Side-chain changes in a minibinder for a bacterial HxlR-type protein

The target, a bacterial HTH hxlR-type domain-containing protein: MNTVKKRSECPLSCSLDVFGDKWSLLIIRDLMFNKKNTYGDFLKSSEGIATNILASRLQALEENKIIEKLPHPESKAKVMYKLTQKGIDLLPILVEVYLWSEKYLSIPNDIKTTIKETKKDKEEFIKLMTKELKKQLKS

The starting minibinder, 68 residues long: NNPDGLSRAQKRRLVLQAFQLFYPEYARARSAYKRTKHSDSKKDRKERKEAEAVLKVFAKRLKAAMDN

A model of the two together, with the target as the first chain:
Amino acid sequence: MNTVKKRSECPLSCSLDVFGDKWSLLIIRDLMFNKKNTYGDFLKSSEGIATNILASRLQALEENKIIEKLPHPESKAKVMYKLTQKGIDLLPILVEVYLWSEKYLSIPNDIKTTIKETKKDKEEFIKLMTKELKKQLKS
Amino acid sequence: NNPDGLSRAQKRRLVLQAFQLFYPEYARARSAYKRTKHSDSKKDRKERKEAEAVLKVFAKRLKAAMDN
Repeated sequence: MNTVKKRSECPLSCSLDVFGDKWSLLIIRDLMFNKKNTYGDFLKSSEGIATNILASRLQALEENKIIEKLPHPESKAKVMYKLTQKGIDLLPILVEVYLWSEKYLSIPNDIKTTIKETKKDKEEFIKLMTKELKKQLKS
Repeated sequence: NNPDGLSRAQKRRLVLQAFQLFYPEYARARSAYKRTKHSDSKKDRKERKEAEAVLKVFAKRLKAAMDN
């Protein structure tokens, strides 16, 4: 999905043009918190993204400057992805999605308990995780 | 490094929360370990061993996060 032309000037509509599909925020989740940063890594996600969808979503996220490509340190034929500052700034939005899901959706009890605990320290959680993510920008 | 006054215990807790929330494989392994840790059945011992292997990988990641 390409956001070259806006549907409206509404900021919510503009944001959904960037990450409002089923897959973009899951790709971002995997980039934020692990060594999942190659095409092959994203294919292994629990949600089972199809190859054609993954390719399209990575292209759109790159075009929107949420992620960027890097040379792979162990293979010149491989590409790594990393978050930009713009991508890192989606972390508070992800946290709010989790908080909403705890209140309204059926989720495993262990995860529900963790979300409630994270809610108590939400700002410190976001601050610490943002600091850790920003280290990746300087590598 | 503790620029915001977080104790090491607080930082460790927050990192583990991130693992639980954002890594489904960690969450599944932690749940499986807790469910099976007091069982002697052959099925449960196998499942517990598999969960322990995953948790050991994440223990190394936690150590790296705490050391940086």

The binder's first helix lies against a largely helical site, where the target's Phe33, Tyr98, Phe125, Leu128 and Met129 offer a hydrophobic surface. Around it are polar target residues, including Asn34, Lys35, Asp110 and Glu132. All structures and effects on binding described here are computed, and none has been tested experimentally.

Each trial is compared with the parent, the best design so far, and only improvements are carried forward.

Phe22, in the binder's first helix, rests against the target's Arg29, Phe33, Tyr98 and Phe125. Suppose Phe22 to Glu were present. Would this make a poorer binder?

Prediction: Yes, a poorer one. The glutamate cannot be placed reliably, but a charge is probably ill suited to these aromatic surroundings.

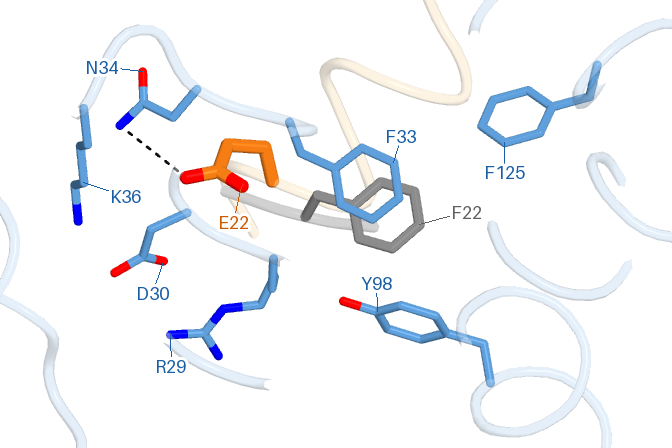
Phe22 to Glu, with the old side chain gray, the new one orange, and target residues including Arg29, Phe33 and Tyr98 blue. These views use one predicted model apiece and draw its polar contacts as dashes; the text counts only contacts that most of the models share.

On the same helix, Gln17 touches target Thr114 and hydrogen-bonds to Thr118. True or false: Gln17 to Ser would boost predicted affinity.

Prediction: False; affinity stays level. Serine only grazes the target's Thr114, Thr118 and Phe125, and binder Leu21 loses touch with Thr118. The hydrogen bond appears dispensable.

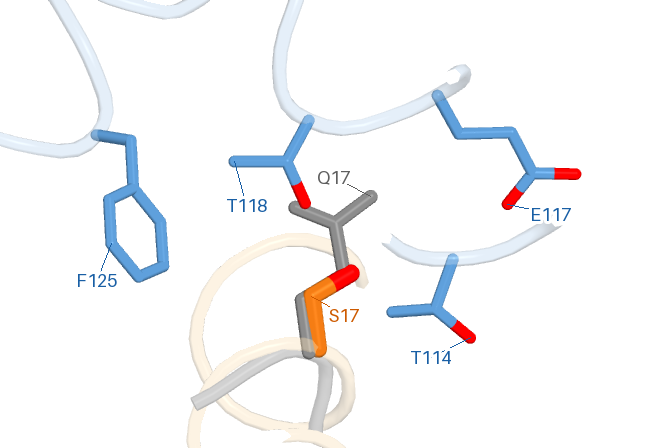
Gln17 to Ser, beside target Thr114, Thr118 and Phe125.

The binder's Val15, in helix 1, brushes target Leu128 and Met129, while its Ser31, in helix 2, just reaches target Asp110. Does combining Val15 to Ile with Ser31 to Arg reduce modeled affinity?

Prediction: No, it raises it, and both changes are kept. Ile15 remains in light contact, while Arg31 forms a salt bridge with Asp110, which also gains a hydrogen bond from binder Gln20. These polar links may explain the gain, though neither change is tested alone.

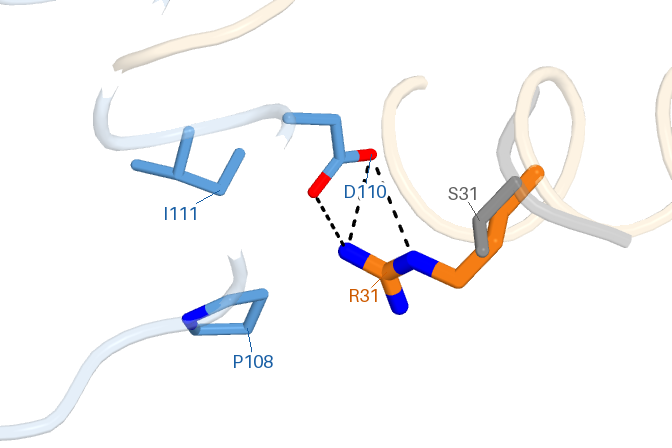
Ser31 to Arg, beside target Pro108, Asp110 and Ile111.

In this parent, binder Phe22 meets the target's Leu91 and Leu94 as well as its earlier neighbors. Suppose Phe22 to Tyr were present. Would the binder be poorer?

Prediction: Yes, it would. Tyrosine keeps the aromatic neighbors but loses target Arg29, Leu91 and Leu94, and binder Leu21 loses its backbone hydrogen bond to target Tyr98. The added hydroxyl probably stops the ring from settling into the pocket.

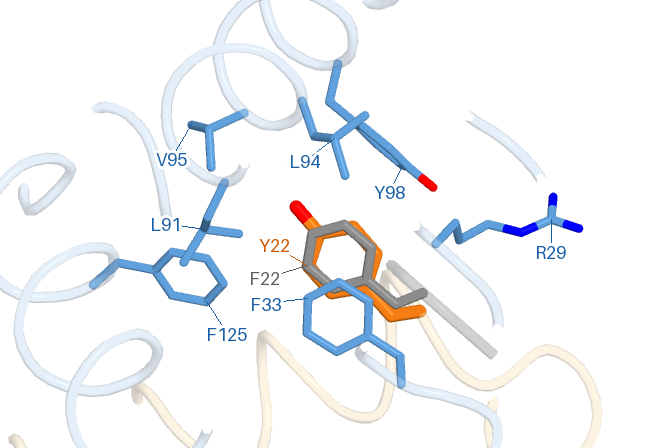
Phe22 to Tyr, among target Phe33, Leu91, Leu94 and Tyr98.

Leu6, in the binder's opening loop, leans on target Glu124. True or false: Leu6 to Tyr would boost computed affinity.

Prediction: False; affinity holds steady. Tyrosine hydrogen-bonds to the Glu124 backbone and touches target Leu128, but contacts from this loop seem to add little.

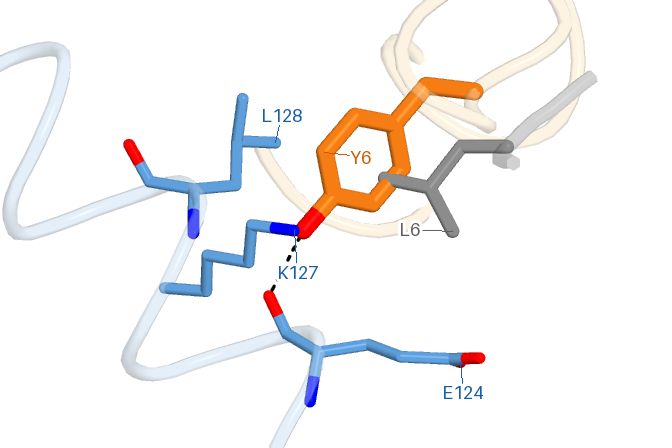
Leu6 to Tyr, near target Glu124, Lys127 and Leu128.

Arg61, in the binder's third helix, lies against target Lys35, another positive charge. Does Arg61 to Gln reduce expected affinity?

Prediction: No, it raises it, and Gln61 joins the parent. Glutamine still touches Lys35, and binder Ala27 gains contact with target Ile111. Relief of charge repulsion is the likely benefit.

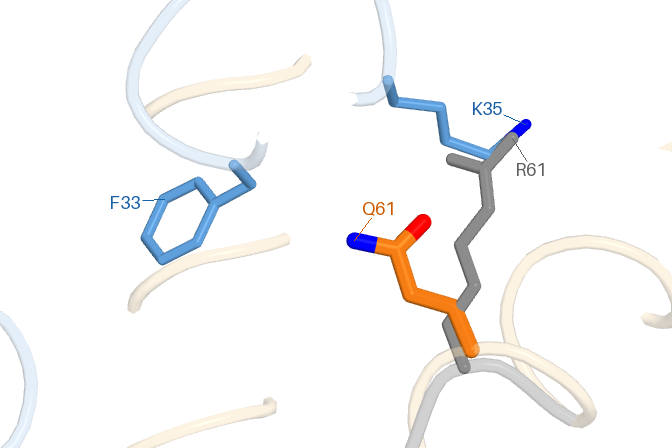
Arg61 to Gln, with target Phe33 and Lys35.

Further along that helix, Ala65 has no lasting contact with the target. Suppose Ala65 to Ile were present. Would this make a poorer binder?

Prediction: No, a better one, so the change stays. Isoleucine reaches target Phe33 and Glu132, plausibly covering surface that alanine leaves open. Meanwhile binder Tyr23 gains a hydrogen bond to the target's Met32 backbone, and binder Phe22 parts from Phe33.

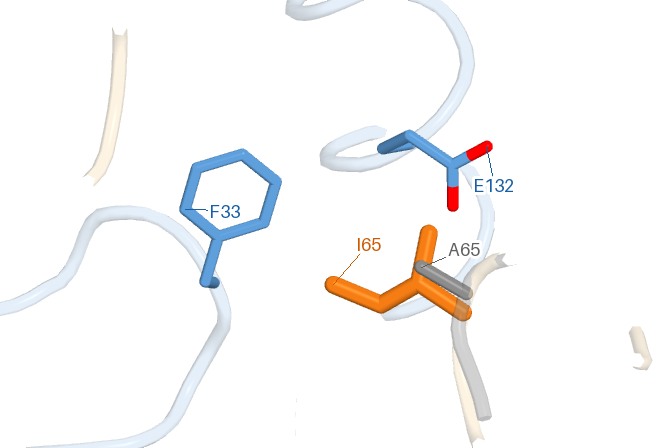
Ala65 to Ile, with target Phe33 and Glu132.

Besides bonding to Met32, Tyr23, in the loop after the binder's first helix, touches target Lys35 and Lys36. True or false: Tyr23 to Ser would boost predicted affinity.

Prediction: True, affinity goes up, and Ser23 is carried forward. Serine nestles against target Asn34 and hydrogen-bonds to it. Nearby contacts shift: binder Phe22 regains target Phe33 and Leu94 but loses Phe125, while binder Gln61 and Ile65 let go of Phe33. A smaller residue may let this region seat more comfortably.

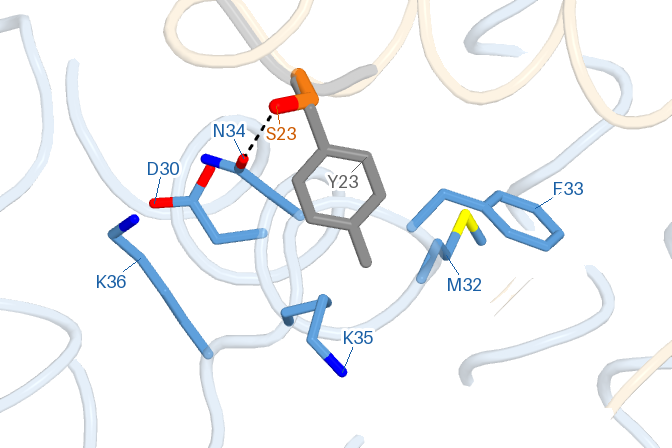
Tyr23 to Ser, alongside target Met32, Asn34, Lys35 and Lys36.

Ala18, in the binder's first helix, sits against target Phe33, Phe125 and Met129. Does Ala18 to Val reduce modeled affinity?

Prediction: Yes, it reduces it greatly. Valine has the same neighbors, but binder Glu25 loses its salt bridge with target Lys36. The space probably has no room for a branched side chain, and valine also favors helices less than alanine does.

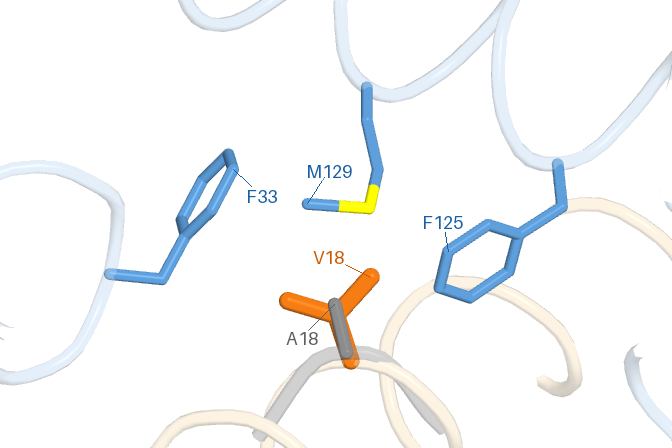
Ala18 to Val, among target Phe33, Phe125 and Met129.

The binder's Asp4, in the opening loop, and Arg13, in helix 1, form salt bridges with target Lys131 and Asp121, respectively. Suppose Asp4 to His and Arg13 to Lys were present. Would the binder be poorer?

Prediction: No, about as good as before. His4 makes no stable contact and Lys13 only skims Asp121. Both bridges may be worth little because water competes for the charges.

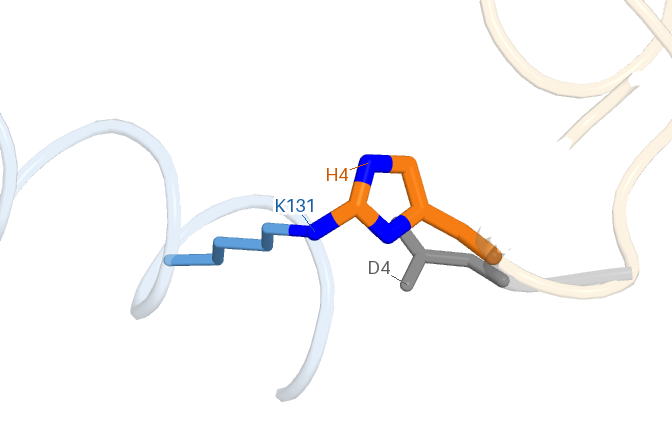
Asp4 to His, shown with target Lys131.

The binder's loop residue Ser23 hydrogen-bonds to target Asn34. True or false: Ser23 to Ala would boost computed affinity.

Prediction: False; affinity stays level. Alanine touches Asn34 without the bond, suggesting that serine's advantage over tyrosine comes mainly from its size.

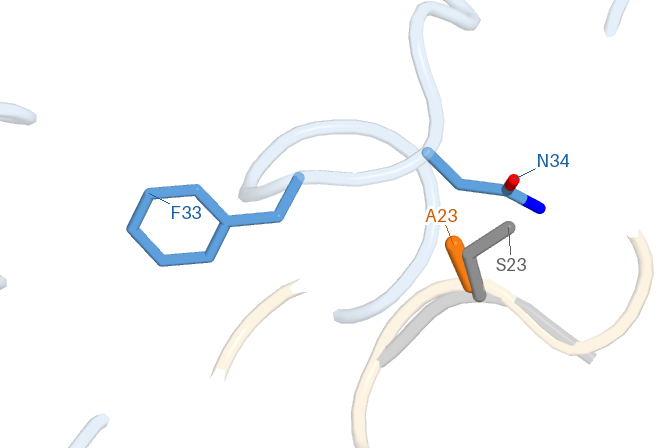
Ser23 to Ala, beside target Phe33 and Asn34.

Leu14, in the binder's first helix, lies across target Glu124, Phe125 and Leu128. Does Leu14 to Tyr reduce expected affinity?

Prediction: No, it leaves it about as is. Tyrosine retains those contacts and adds hydrogen bonds to target Asp121 and Glu124, which perhaps only repay the cost of displacing water.

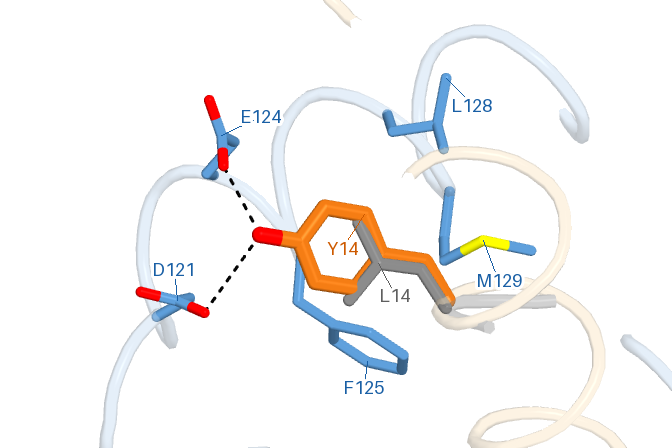
Leu14 to Tyr, with target Asp121, Glu124, Phe125 and Leu128.

One helical turn away, binder Gln17 now touches target Thr114 and Phe125 and still bonds to Thr118. Suppose Gln17 to Ile were present. Would this make a poorer binder?

Prediction: Yes, a poorer one. Isoleucine meets target Thr114, Glu117 and Phe125, while the hydrogen bond and binder Leu21's contact with Thr118 disappear. Serine loses both without penalty, so branched, nonpolar bulk is the likelier problem.

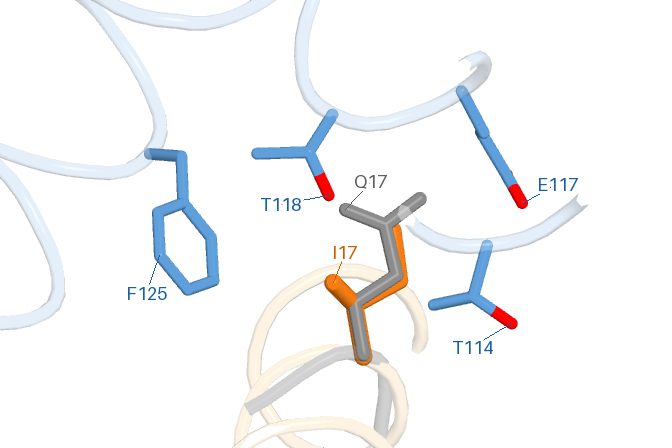
Gln17 to Ile, near target Thr114, Glu117, Thr118 and Phe125.

Glu25, in the binder's second helix, forms a salt bridge with target Lys36. True or false: Glu25 to Gln would boost predicted affinity.

Prediction: False; affinity is about unchanged. Glutamine instead hydrogen-bonds to the backbone and side chain of target Asn34, apparently an even trade.

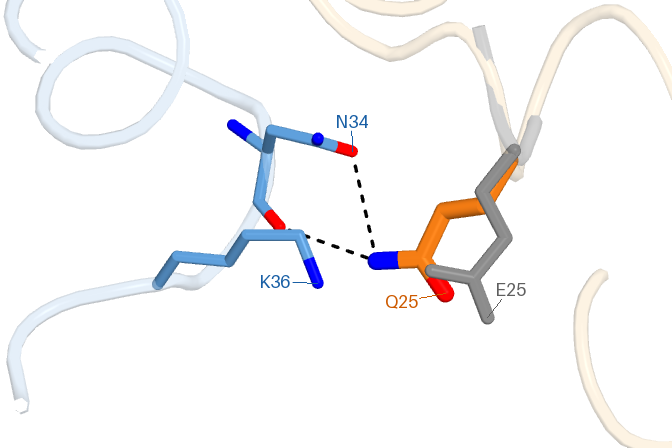
Glu25 to Gln, with target Asn34 and Lys36.

Val57, in the binder's third helix, rests on target Lys35. Does Val57 to Asp reduce modeled affinity?

Prediction: No, it leaves it much the same. Aspartate forms a salt bridge with Lys35, which may simply make up for the lost nonpolar contact.

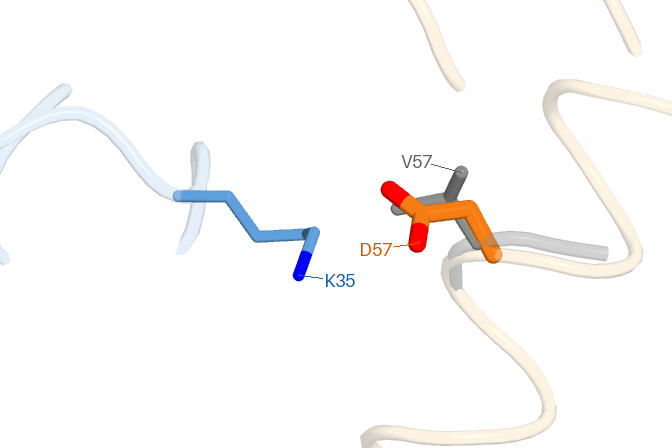
Val57 to Asp, beside target Lys35.

In the binder's first helix, Ile15 grazes target Leu128 and Met129, and Gln20 touches target Ile111 and Thr114. Suppose Ile15 to Trp and Gln20 to Tyr were present. Would the binder be poorer?

Prediction: Yes, it would. Tryptophan spreads over target Phe33, Leu128, Met129 and Glu132, while tyrosine keeps glutamine's partners and hydrogen-bonds to target Asp110. However, binder Phe22 exchanges target Met32, Leu91 and Leu94 for Phe125. The added bulk may lift Phe22 from its pocket, though neither change can be blamed individually.

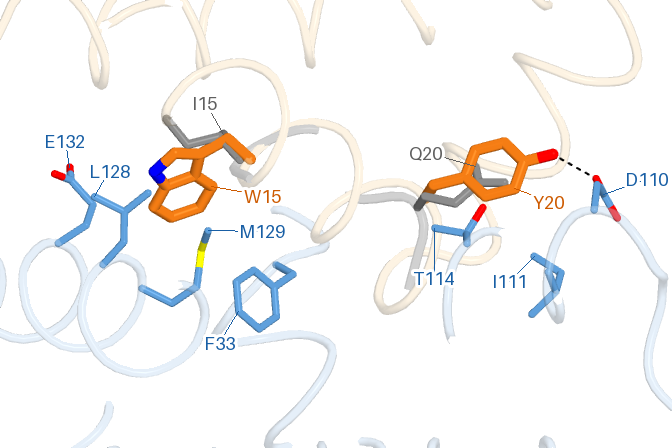
Gln20 to Tyr and Ile15 to Trp, with target Phe33, Asp110, Ile111, Leu128 and Met129.

The best design overall carries Val15 to Ile, Tyr23 to Ser, Ser31 to Arg, Arg61 to Gln and Ala65 to Ile. It is predicted to bind far better than the start, with a confidently modeled interface.

Its sequence: NNPDGLSRAQKRRLILQAFQLFSPEYARARRAYKRTKHSDSKKDRKERKEAEAVLKVFAKQLKAIMDN

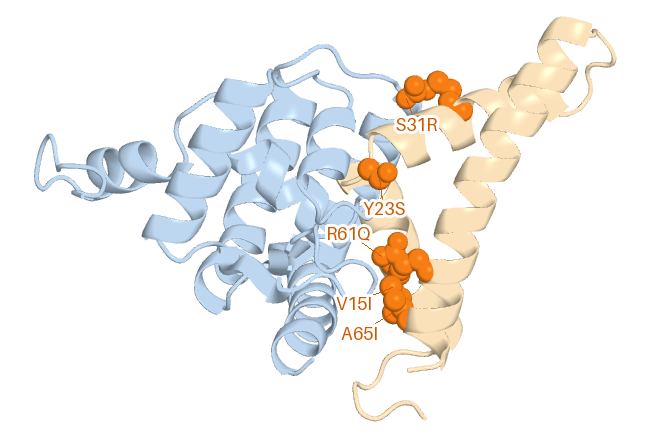
The final complex, with the target pale blue, the binder pale orange, and side chains that differ from the start as orange spheres.

What does this target want from a binder? The predictions favor a helix that lays Leu14, Ala18, Leu21 and Phe22 on the target's hydrophobic surface. Binder position 18 does best small and position 22 with an unsubstituted aromatic ring, whereas 14 accepts leucine or tyrosine and 17 accepts glutamine or serine. Around this core, they favor a small residue at 23, a neutral one at 61 beside target Lys35, and a larger hydrophobic one at 65. Arg31, facing target Asp110, is favored in combination with binder Ile15.

They argue against glutamate or tyrosine at 22, beta-branched residues at 17 and especially 18, and large aromatics at 15 and 20 together. Extra hydrogen bonds or salt bridges at the rim often leave predicted affinity unchanged, so the fit of the core deserves attention first.